Biochemist: The target is 50S ribosomal protein L7/L12.

Target sequence: MAVAAVPGAGGGAAAGAAAAEEKTEFDVILGAAGEKKIQVIKVVRELTGLGLKEAKDLVDGAPKPVKERVTKAEADDMKKKLEEQGATVSIK

Starting nanobody binder: EVQLVESGGGLVQPGRSLTLSCAASGFTIDDYTMGWYRQAPGKQRELVAAIFDDSTYYADSVKGRFTISRDNAKNSIYLQMNSLRPEDTALYYCAAREYRSSDKYWGQGTQVTVSS

Folding the sequences together gives this model.
């Protein structure tokens, strides 16, 4: 996966998403699912690989971590996908 | 100990604006997802807006009219409500939840009534 990834950019994120700061690992925290809970659950499944029950439990139990120890570029992409479905997200 | 206190509700004419405030005490809001909910008579409580760090959410019925904001120095959140409509009439609640615990805190609510 790392070899196939475009170096330093992290997908469609802005060029500065993986800025050279001391912090290199980030956690993506789902805050509120919003009105489109089913769509948020689908995105959570895509991002995590969780089964339907586990993803639904995560979303129902929000705020909860969705992914931990990812790059800044990955975290930004995950945040964007979740927010597009109406969720609030924090990167910690 | 832990309190959320809403203020700023009232009776206003359609098309006017109100600003709601929610002051938190007994905890710092920095690590909490904060939200405004409303409940009209005979209806379920619904999430109107939420803020988590710099991420915000708005219900479709209020998008473009309402703005949630946070002031960590005052340990408070706000809801700016513009272009108010009769259907915005409800009891508005502030709520706080942290991702590391099951704790959920609610305020007592502040009434907003939009009537001509």

Structural biologist: Every structure and every change in binding here is computed, not measured.

Biochemist: The first trial gives the binder proline in place of Ser55, valine in place of Ala59 and glutamine in place of Arg97. Ser55, in CDR2, hydrogen-bonds to the target's Glu83 and Val89 backbone, Ala59 grazes its Glu35, and Arg97, in CDR3, bonds to its Ala62 backbone. Does the variant bind more or less avidly?

Structural biologist: Less avidly, the prediction says, so the start remains our reference, the design to beat. No reliable pose emerges. Proline cannot donate hydrogen bonds as serine does, which may matter, but the three substitutions cannot be separated.

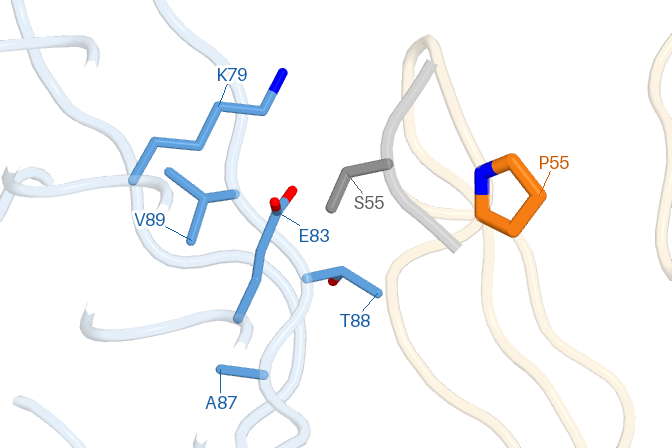
Proline (orange) in place of binder Ser55 (gray), overlaid on the reference pose, with target residues including Glu83 and Val89 in blue. Throughout, dashed lines are the polar contacts of just the one model drawn; the description keeps to bonds found in a majority of the models.

Biochemist: The binder's Phe52, in CDR2, rests against target strand residues Ile29, Gly31, Val89 and Ser90. Would isoleucine in place of Phe52 be expected to raise or lower binding?

Structural biologist: Lower it sharply, most likely, with no dependable pose. In this design, the smaller, branched side chain may not replace the ring's packing.

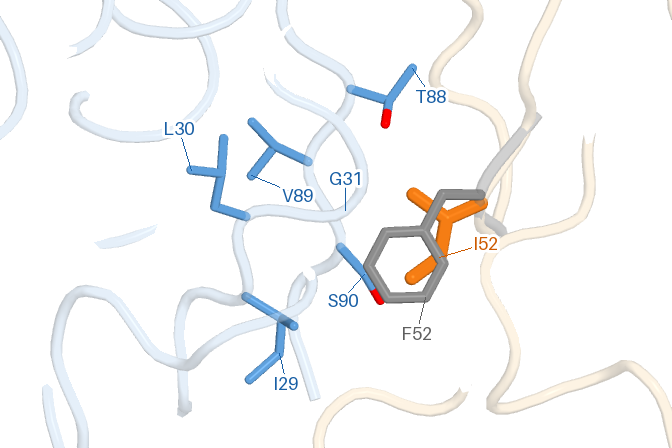
Isoleucine in place of binder Phe52, near target Ile29, Gly31 and Ser90.

Biochemist: Does threonine in place of that same Phe52 enhance binding?

Structural biologist: No, it greatly reduces predicted binding. Its contacts are uncertain, but threonine is probably too small and polar for this patch.

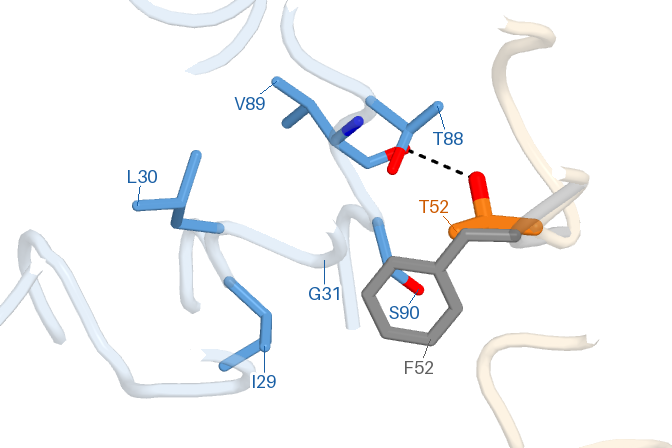
Threonine in place of binder Phe52, near target Ile29, Gly31 and Ser90.

Biochemist: With leucine in place of Phe52, is the binder a weaker or stronger partner?

Structural biologist: Weaker, the modelling suggests, though less drastically. The pose is again unresolved; leucine may preserve some of the ring's hydrophobic contact.

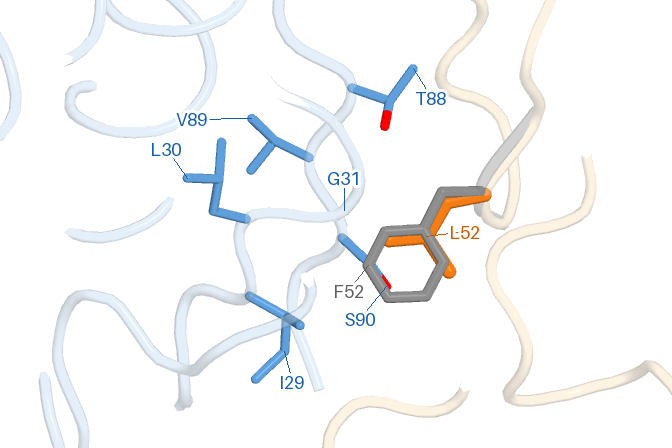
Leucine in place of binder Phe52, near target Ile29, Gly31 and Ser90.

Biochemist: The binder's Tyr57, in CDR2, lies against target loop residues Gly34, Glu35 and Gly86, hydrogen-bonding to the Glu35 backbone. With tryptophan in place of Tyr57, is binding more or less avid?

Structural biologist: Far less avid, as computed, with no trustworthy placement. The double ring may be too bulky beside these loops.

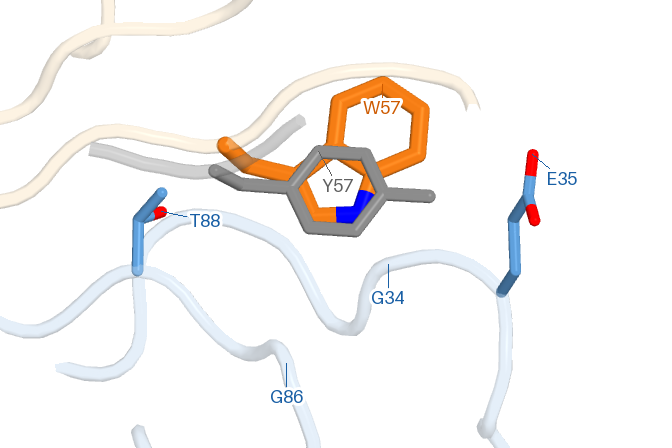
Tryptophan in place of binder Tyr57, near target Gly34, Glu35 and Gly86.

Biochemist: The binder's Asp54 forms a salt bridge with target Lys79. Would glycine in place of Asp54, tryptophan in place of Phe52 and serine in place of Tyr57 together raise or lower binding?

Structural biologist: They are expected to lower it greatly. No pose is convincing, and altering two packing residues while removing a salt bridge leaves several possible causes.

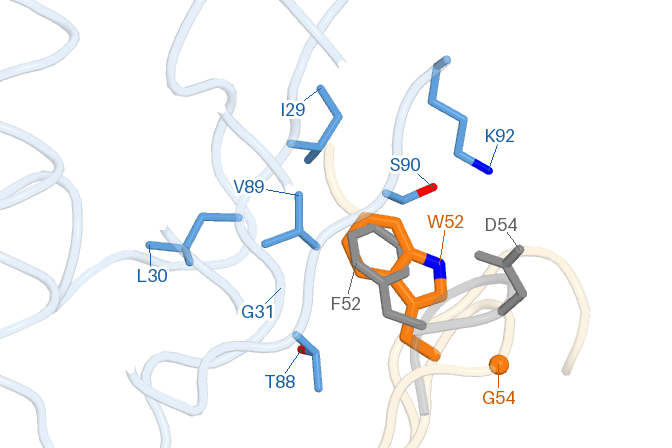
Tryptophan in place of binder Phe52 and glycine in place of Asp54, near target Ile29, Ser90 and Lys92.

Biochemist: Does tyrosine in place of the binder's Ala59, which only brushes target Glu35, enhance binding?

Structural biologist: No, predicted binding is about the same, and the reference stands. The ring settles against Glu35, but the binder's framework residue Asp60 loses its backbone hydrogen bond to that glutamate, so gain and loss may cancel.

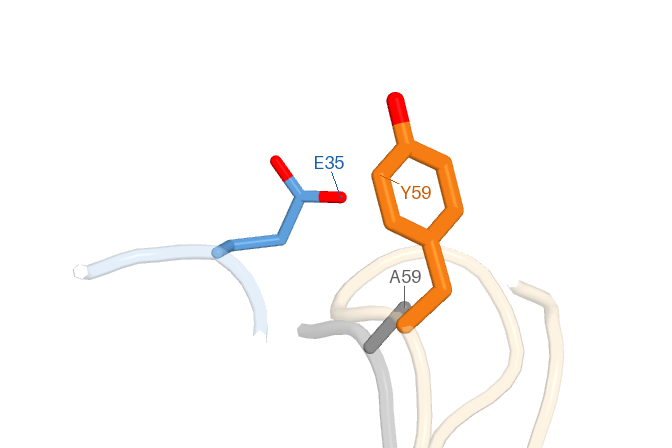
Tyrosine in place of binder Ala59, near target Glu35.

Biochemist: In CDR3, the binder's Tyr99 contacts target Ile29, Pro63, Pro65 and Lys92. Does methionine in place of Tyr99 make a weaker or stronger partner?

Structural biologist: Weaker, by prediction. Its contacts cannot be assigned, but a flat ring plausibly suits those prolines better than a flexible chain.

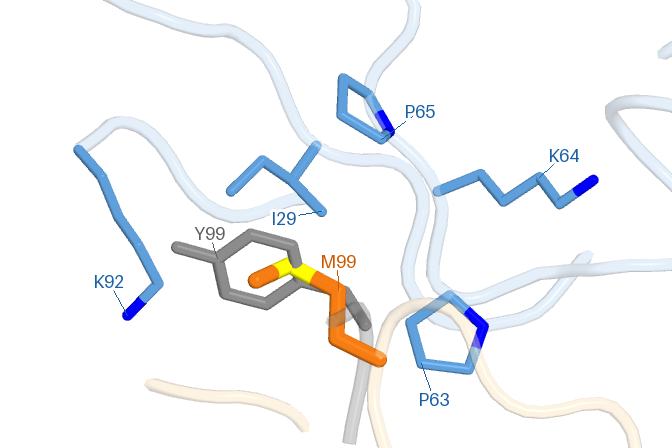
Methionine in place of binder Tyr99, near target Ile29, Pro63 and Pro65.

Biochemist: Back on the target's strands, does the binder hold on more or less avidly with tyrosine in place of its Phe52?

Structural biologist: Much less avidly in the model, with no settled pose. The only addition is a hydroxyl, which may lack room or a hydrogen-bonding partner.

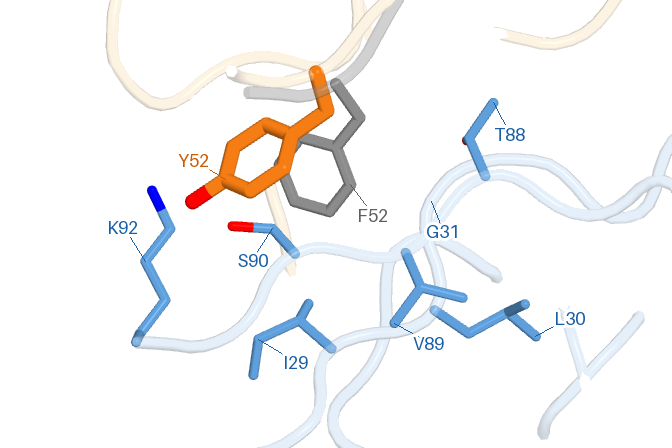
Tyrosine in place of binder Phe52, overlaid on the reference pose near target Ile29, Gly31 and Ser90.

Biochemist: The binder's Asp53 hydrogen-bonds to target Ser90, and its Glu98 skims target Pro63. Would glutamine in place of Phe52, serine in place of Asp53 and alanine in place of Glu98 raise or lower binding?

Structural biologist: Lower it steeply, the calculation suggests, leaving the geometry unclear. A polar amide at position 52 could be enough, but this trial does not isolate it.

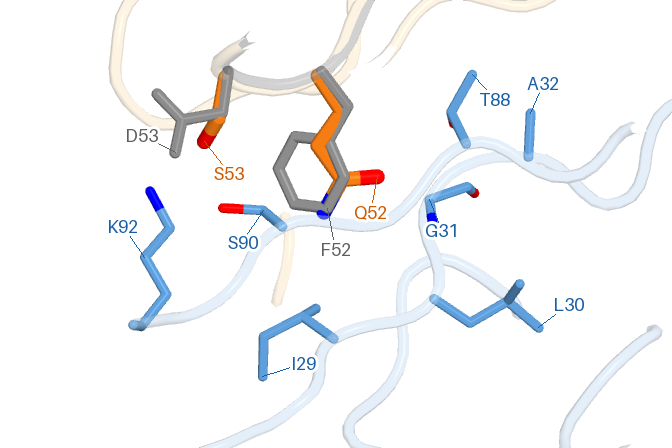
Glutamine in place of binder Phe52 and serine in place of Asp53, overlaid on the reference pose near target Gly31 and Ser90.

Biochemist: Take methionine in place of Tyr57 and tyrosine in place of Ala59, both by target Glu35, plus lysine in place of Arg97, by target Ala62 and Pro63. Does that enhance binding?

Structural biologist: Yes, it enhances predicted binding, and all three substitutions enter the reference. Met57 lies against target Gly34 and Thr88, and Tyr59 against target Gly34 and Glu35, while Lys97 keeps the Pro63 contact. The old side chains' hydrogen bonds to the target backbone disappear. Elsewhere, binder Thr33 reaches target Gly31, and binder Tyr99 leaves target Pro65. Better packing along the loops may outweigh the lost bonds, though no single substitution can take the credit.

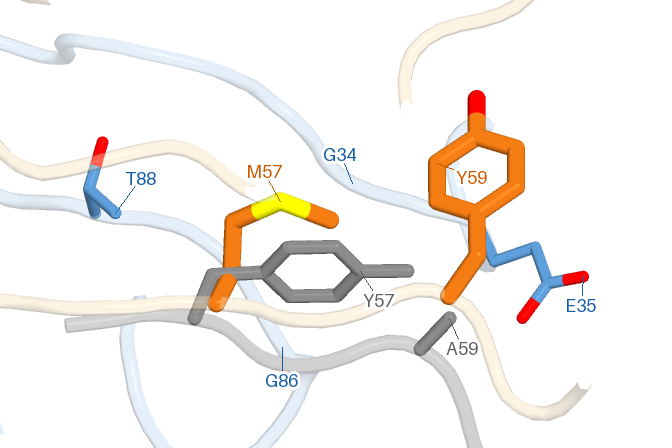
Methionine in place of binder Tyr57 and tyrosine in place of Ala59, near target Gly34, Glu35 and Thr88.

Biochemist: Now consider proline in place of Phe52, lysine in place of Ser55 and alanine in place of Tyr59. The old residues touch the target's strands, its Glu83 and Val89, and its Gly34 and Glu35, respectively. Is this a weaker or stronger partner?

Structural biologist: Far weaker, as modelled, and without a credible pose. Proline may distort CDR2, and lysine may not fit where serine does, but their effects are entangled.

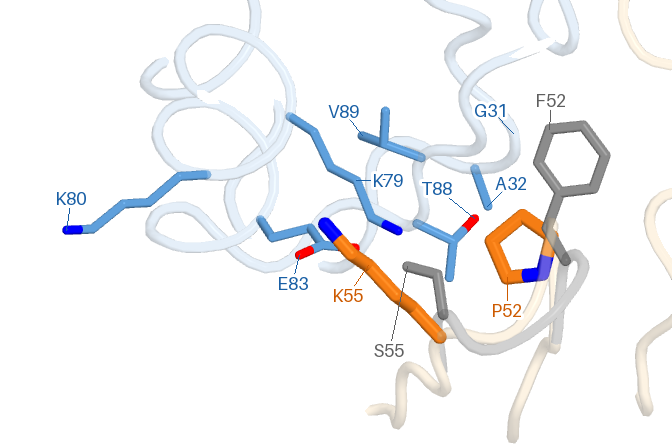
Proline in place of binder Phe52 and lysine in place of Ser55, overlaid on the reference pose near target Gly31, Glu83 and Val89.

Biochemist: What about valine in place of Met57 and alanine in place of Tyr59, both on target Gly34, with aspartate in place of Glu98, beside target Pro63? Is binding more or less avid?

Structural biologist: Apparently neither; predicted binding looks unchanged, so the reference stays. Val57 meets target Gly86 and Thr88, while Ala59 and Asp98 hardly reach the target. The Gly86 contact might offset the packing given up.

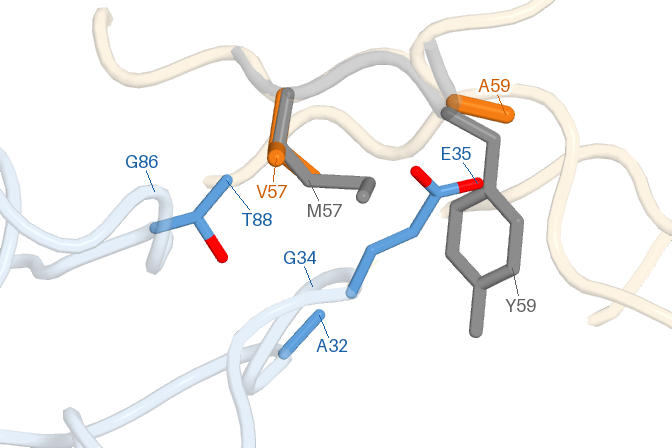
Valine in place of binder Met57 and alanine in place of Tyr59, near target Glu35, Gly86 and Thr88.

Biochemist: In this reference, Phe52 touches target Ile29, Gly31, Val89, Ser90 and Lys92. Would isoleucine in place of Phe52 be expected to raise or lower binding here?

Structural biologist: Raise it, most likely, and this becomes the reference. Ile52 sits against target Gly31, Thr88, Val89 and Ser90. Binder Thr33 gains a hydrogen bond to the target's Gly31 backbone, and binder Tyr99 regains target Pro65, although binder Asp53 loses its packing against Ser90. The same substitution fares far worse in the starting design, so its effect depends on the changes at 57, 59 and 97. Perhaps they seat the binder so that a smaller side chain fits.

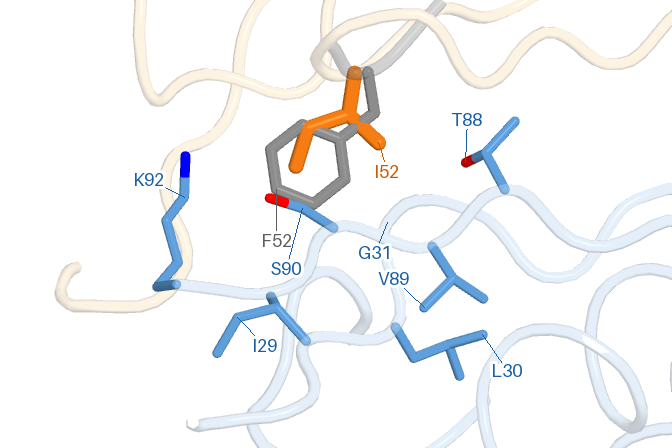
Isoleucine in place of binder Phe52, near target Gly31, Thr88, Val89 and Ser90.

Biochemist: The binder's Met57 still rests on target Gly34 and Thr88. Does aspartate in place of Met57 enhance binding?

Structural biologist: No, computed binding falls sharply, and no pose is reliable. A short, charged side chain probably sacrifices packing and may be repelled by target Glu35.

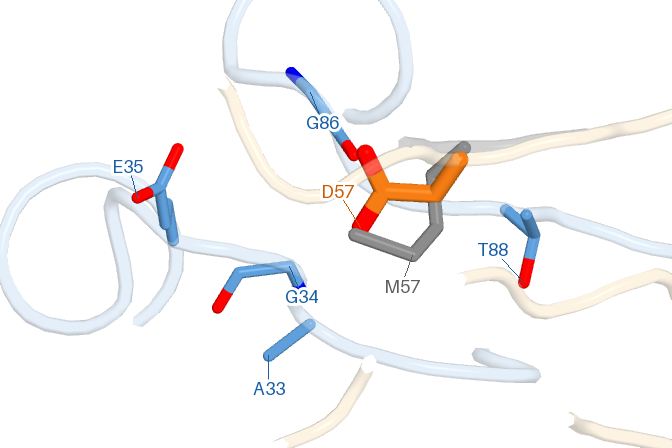
Aspartate in place of binder Met57, overlaid on the reference pose near target Gly34, Glu35 and Thr88.

Biochemist: And does valine in place of Met57, on its own, make a weaker or stronger partner?

Structural biologist: Much weaker, by prediction. Valine still touches target Gly34 and Thr88, so the contacts do not explain it. The earlier variant that tolerates valine differs at binder positions 52, 59 and 98, suggesting that context matters here too.

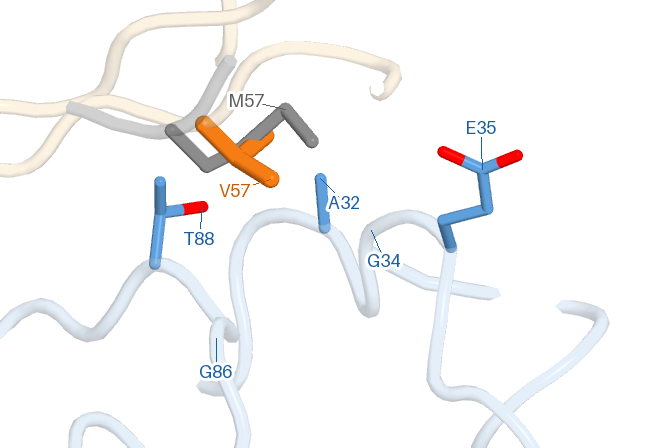
Valine in place of binder Met57, near target Gly34 and Thr88.

Biochemist: The binder's Ser55 bonds to the target's Glu83 and Val89 backbone and touches its Thr88. With histidine in place of Ser55, is binding more or less avid?

Structural biologist: Apparently neither in the model, and the reference keeps serine. The binder adopts a different pose, with His55 hydrogen-bonding to target Ser90 and leaning on target Lys92. These contacts may compensate for those lost.

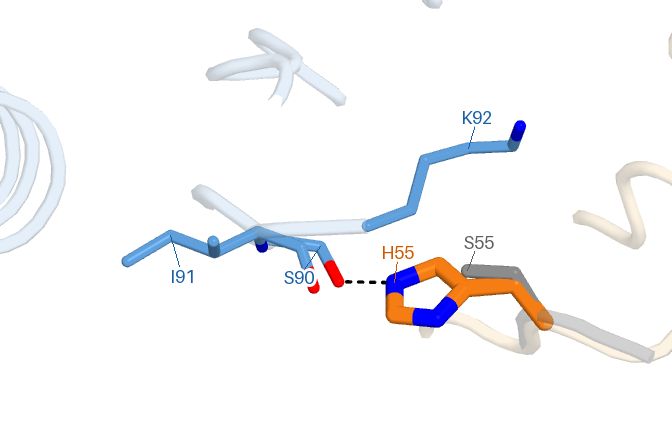
Histidine in place of binder Ser55, with the reference binder overlaid on the new pose near target Ser90, Ile91 and Lys92.

Biochemist: The binder's Glu98 makes only glancing contact with target Pro63. Would serine in place of Glu98 be expected to raise or lower binding?

Structural biologist: Raise it, most likely, and serine is carried forward. It scarcely touches Pro63 either, and binder Tyr99 loses target Pro65, so the contacts offer no explanation. An effect on charge or CDR3 shape is only a guess.

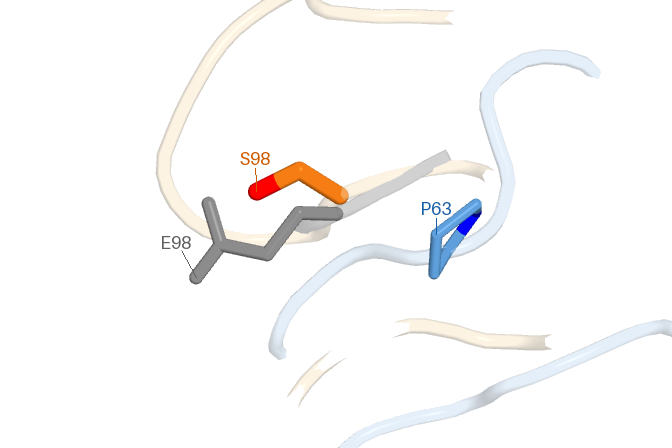
Serine in place of binder Glu98, near target Pro63.

Biochemist: Which design comes out best overall?

Structural biologist: This one: EVQLVESGGGLVQPGRSLTLSCAASGFTIDDYTMGWYRQAPGKQRELVAAIIDDSTMYYDSVKGRFTISRDNAKNSIYLQMNSLRPEDTALYYCAAKSYRSSDKYWGQGTQVTVSS

It carries Ile52, Met57, Tyr59, Lys97 and Ser98, and is predicted to bind far better than the start, with moderate confidence in the modelled interface.

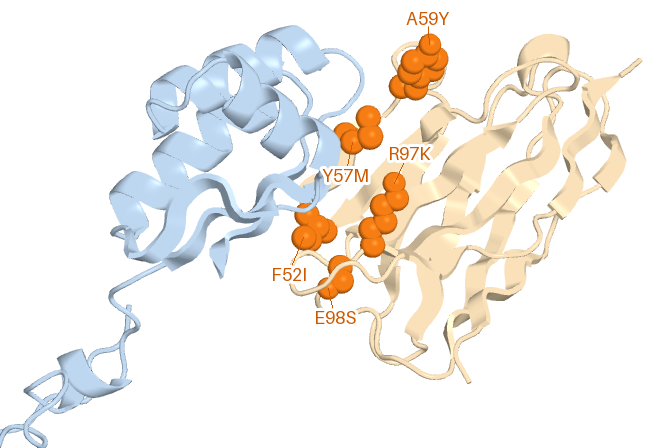
The whole final complex, with the target pale blue, the binder pale orange and side chains that differ from the start as orange spheres.

Biochemist: So what does this target want from a binder?

Structural biologist: The predictions favor close hydrophobic packing from CDR2, surrounded by polar contacts. Binder position 52 needs a nonpolar side chain on the target's strands, with phenylalanine preferred in the starting design and isoleucine once Met57, Tyr59 and Lys97 are present. Methionine at 57 suits target Gly34 and Thr88, while tyrosine at 59 brings no clear gain alone. In CDR3, the predictions favor tyrosine at 99, against target Ile29, Pro63 and Lys92, and serine over glutamate at 98.

Around that core, binder Ser55 bonds to the target's Glu83 and Val89 backbone, binder Thr33 to its Gly31 backbone, and binder Asp53 to its Ser90. The binder's Asp31 and Asp53 also pair with target Lys92, though the separate worth of these polar contacts is unsettled.

The predictions argue against polar side chains at 52, against tryptophan, aspartate or a lone change to valine at 57, and against methionine at 99. They also warn against assuming that a substitution keeps its effect once other interface residues change.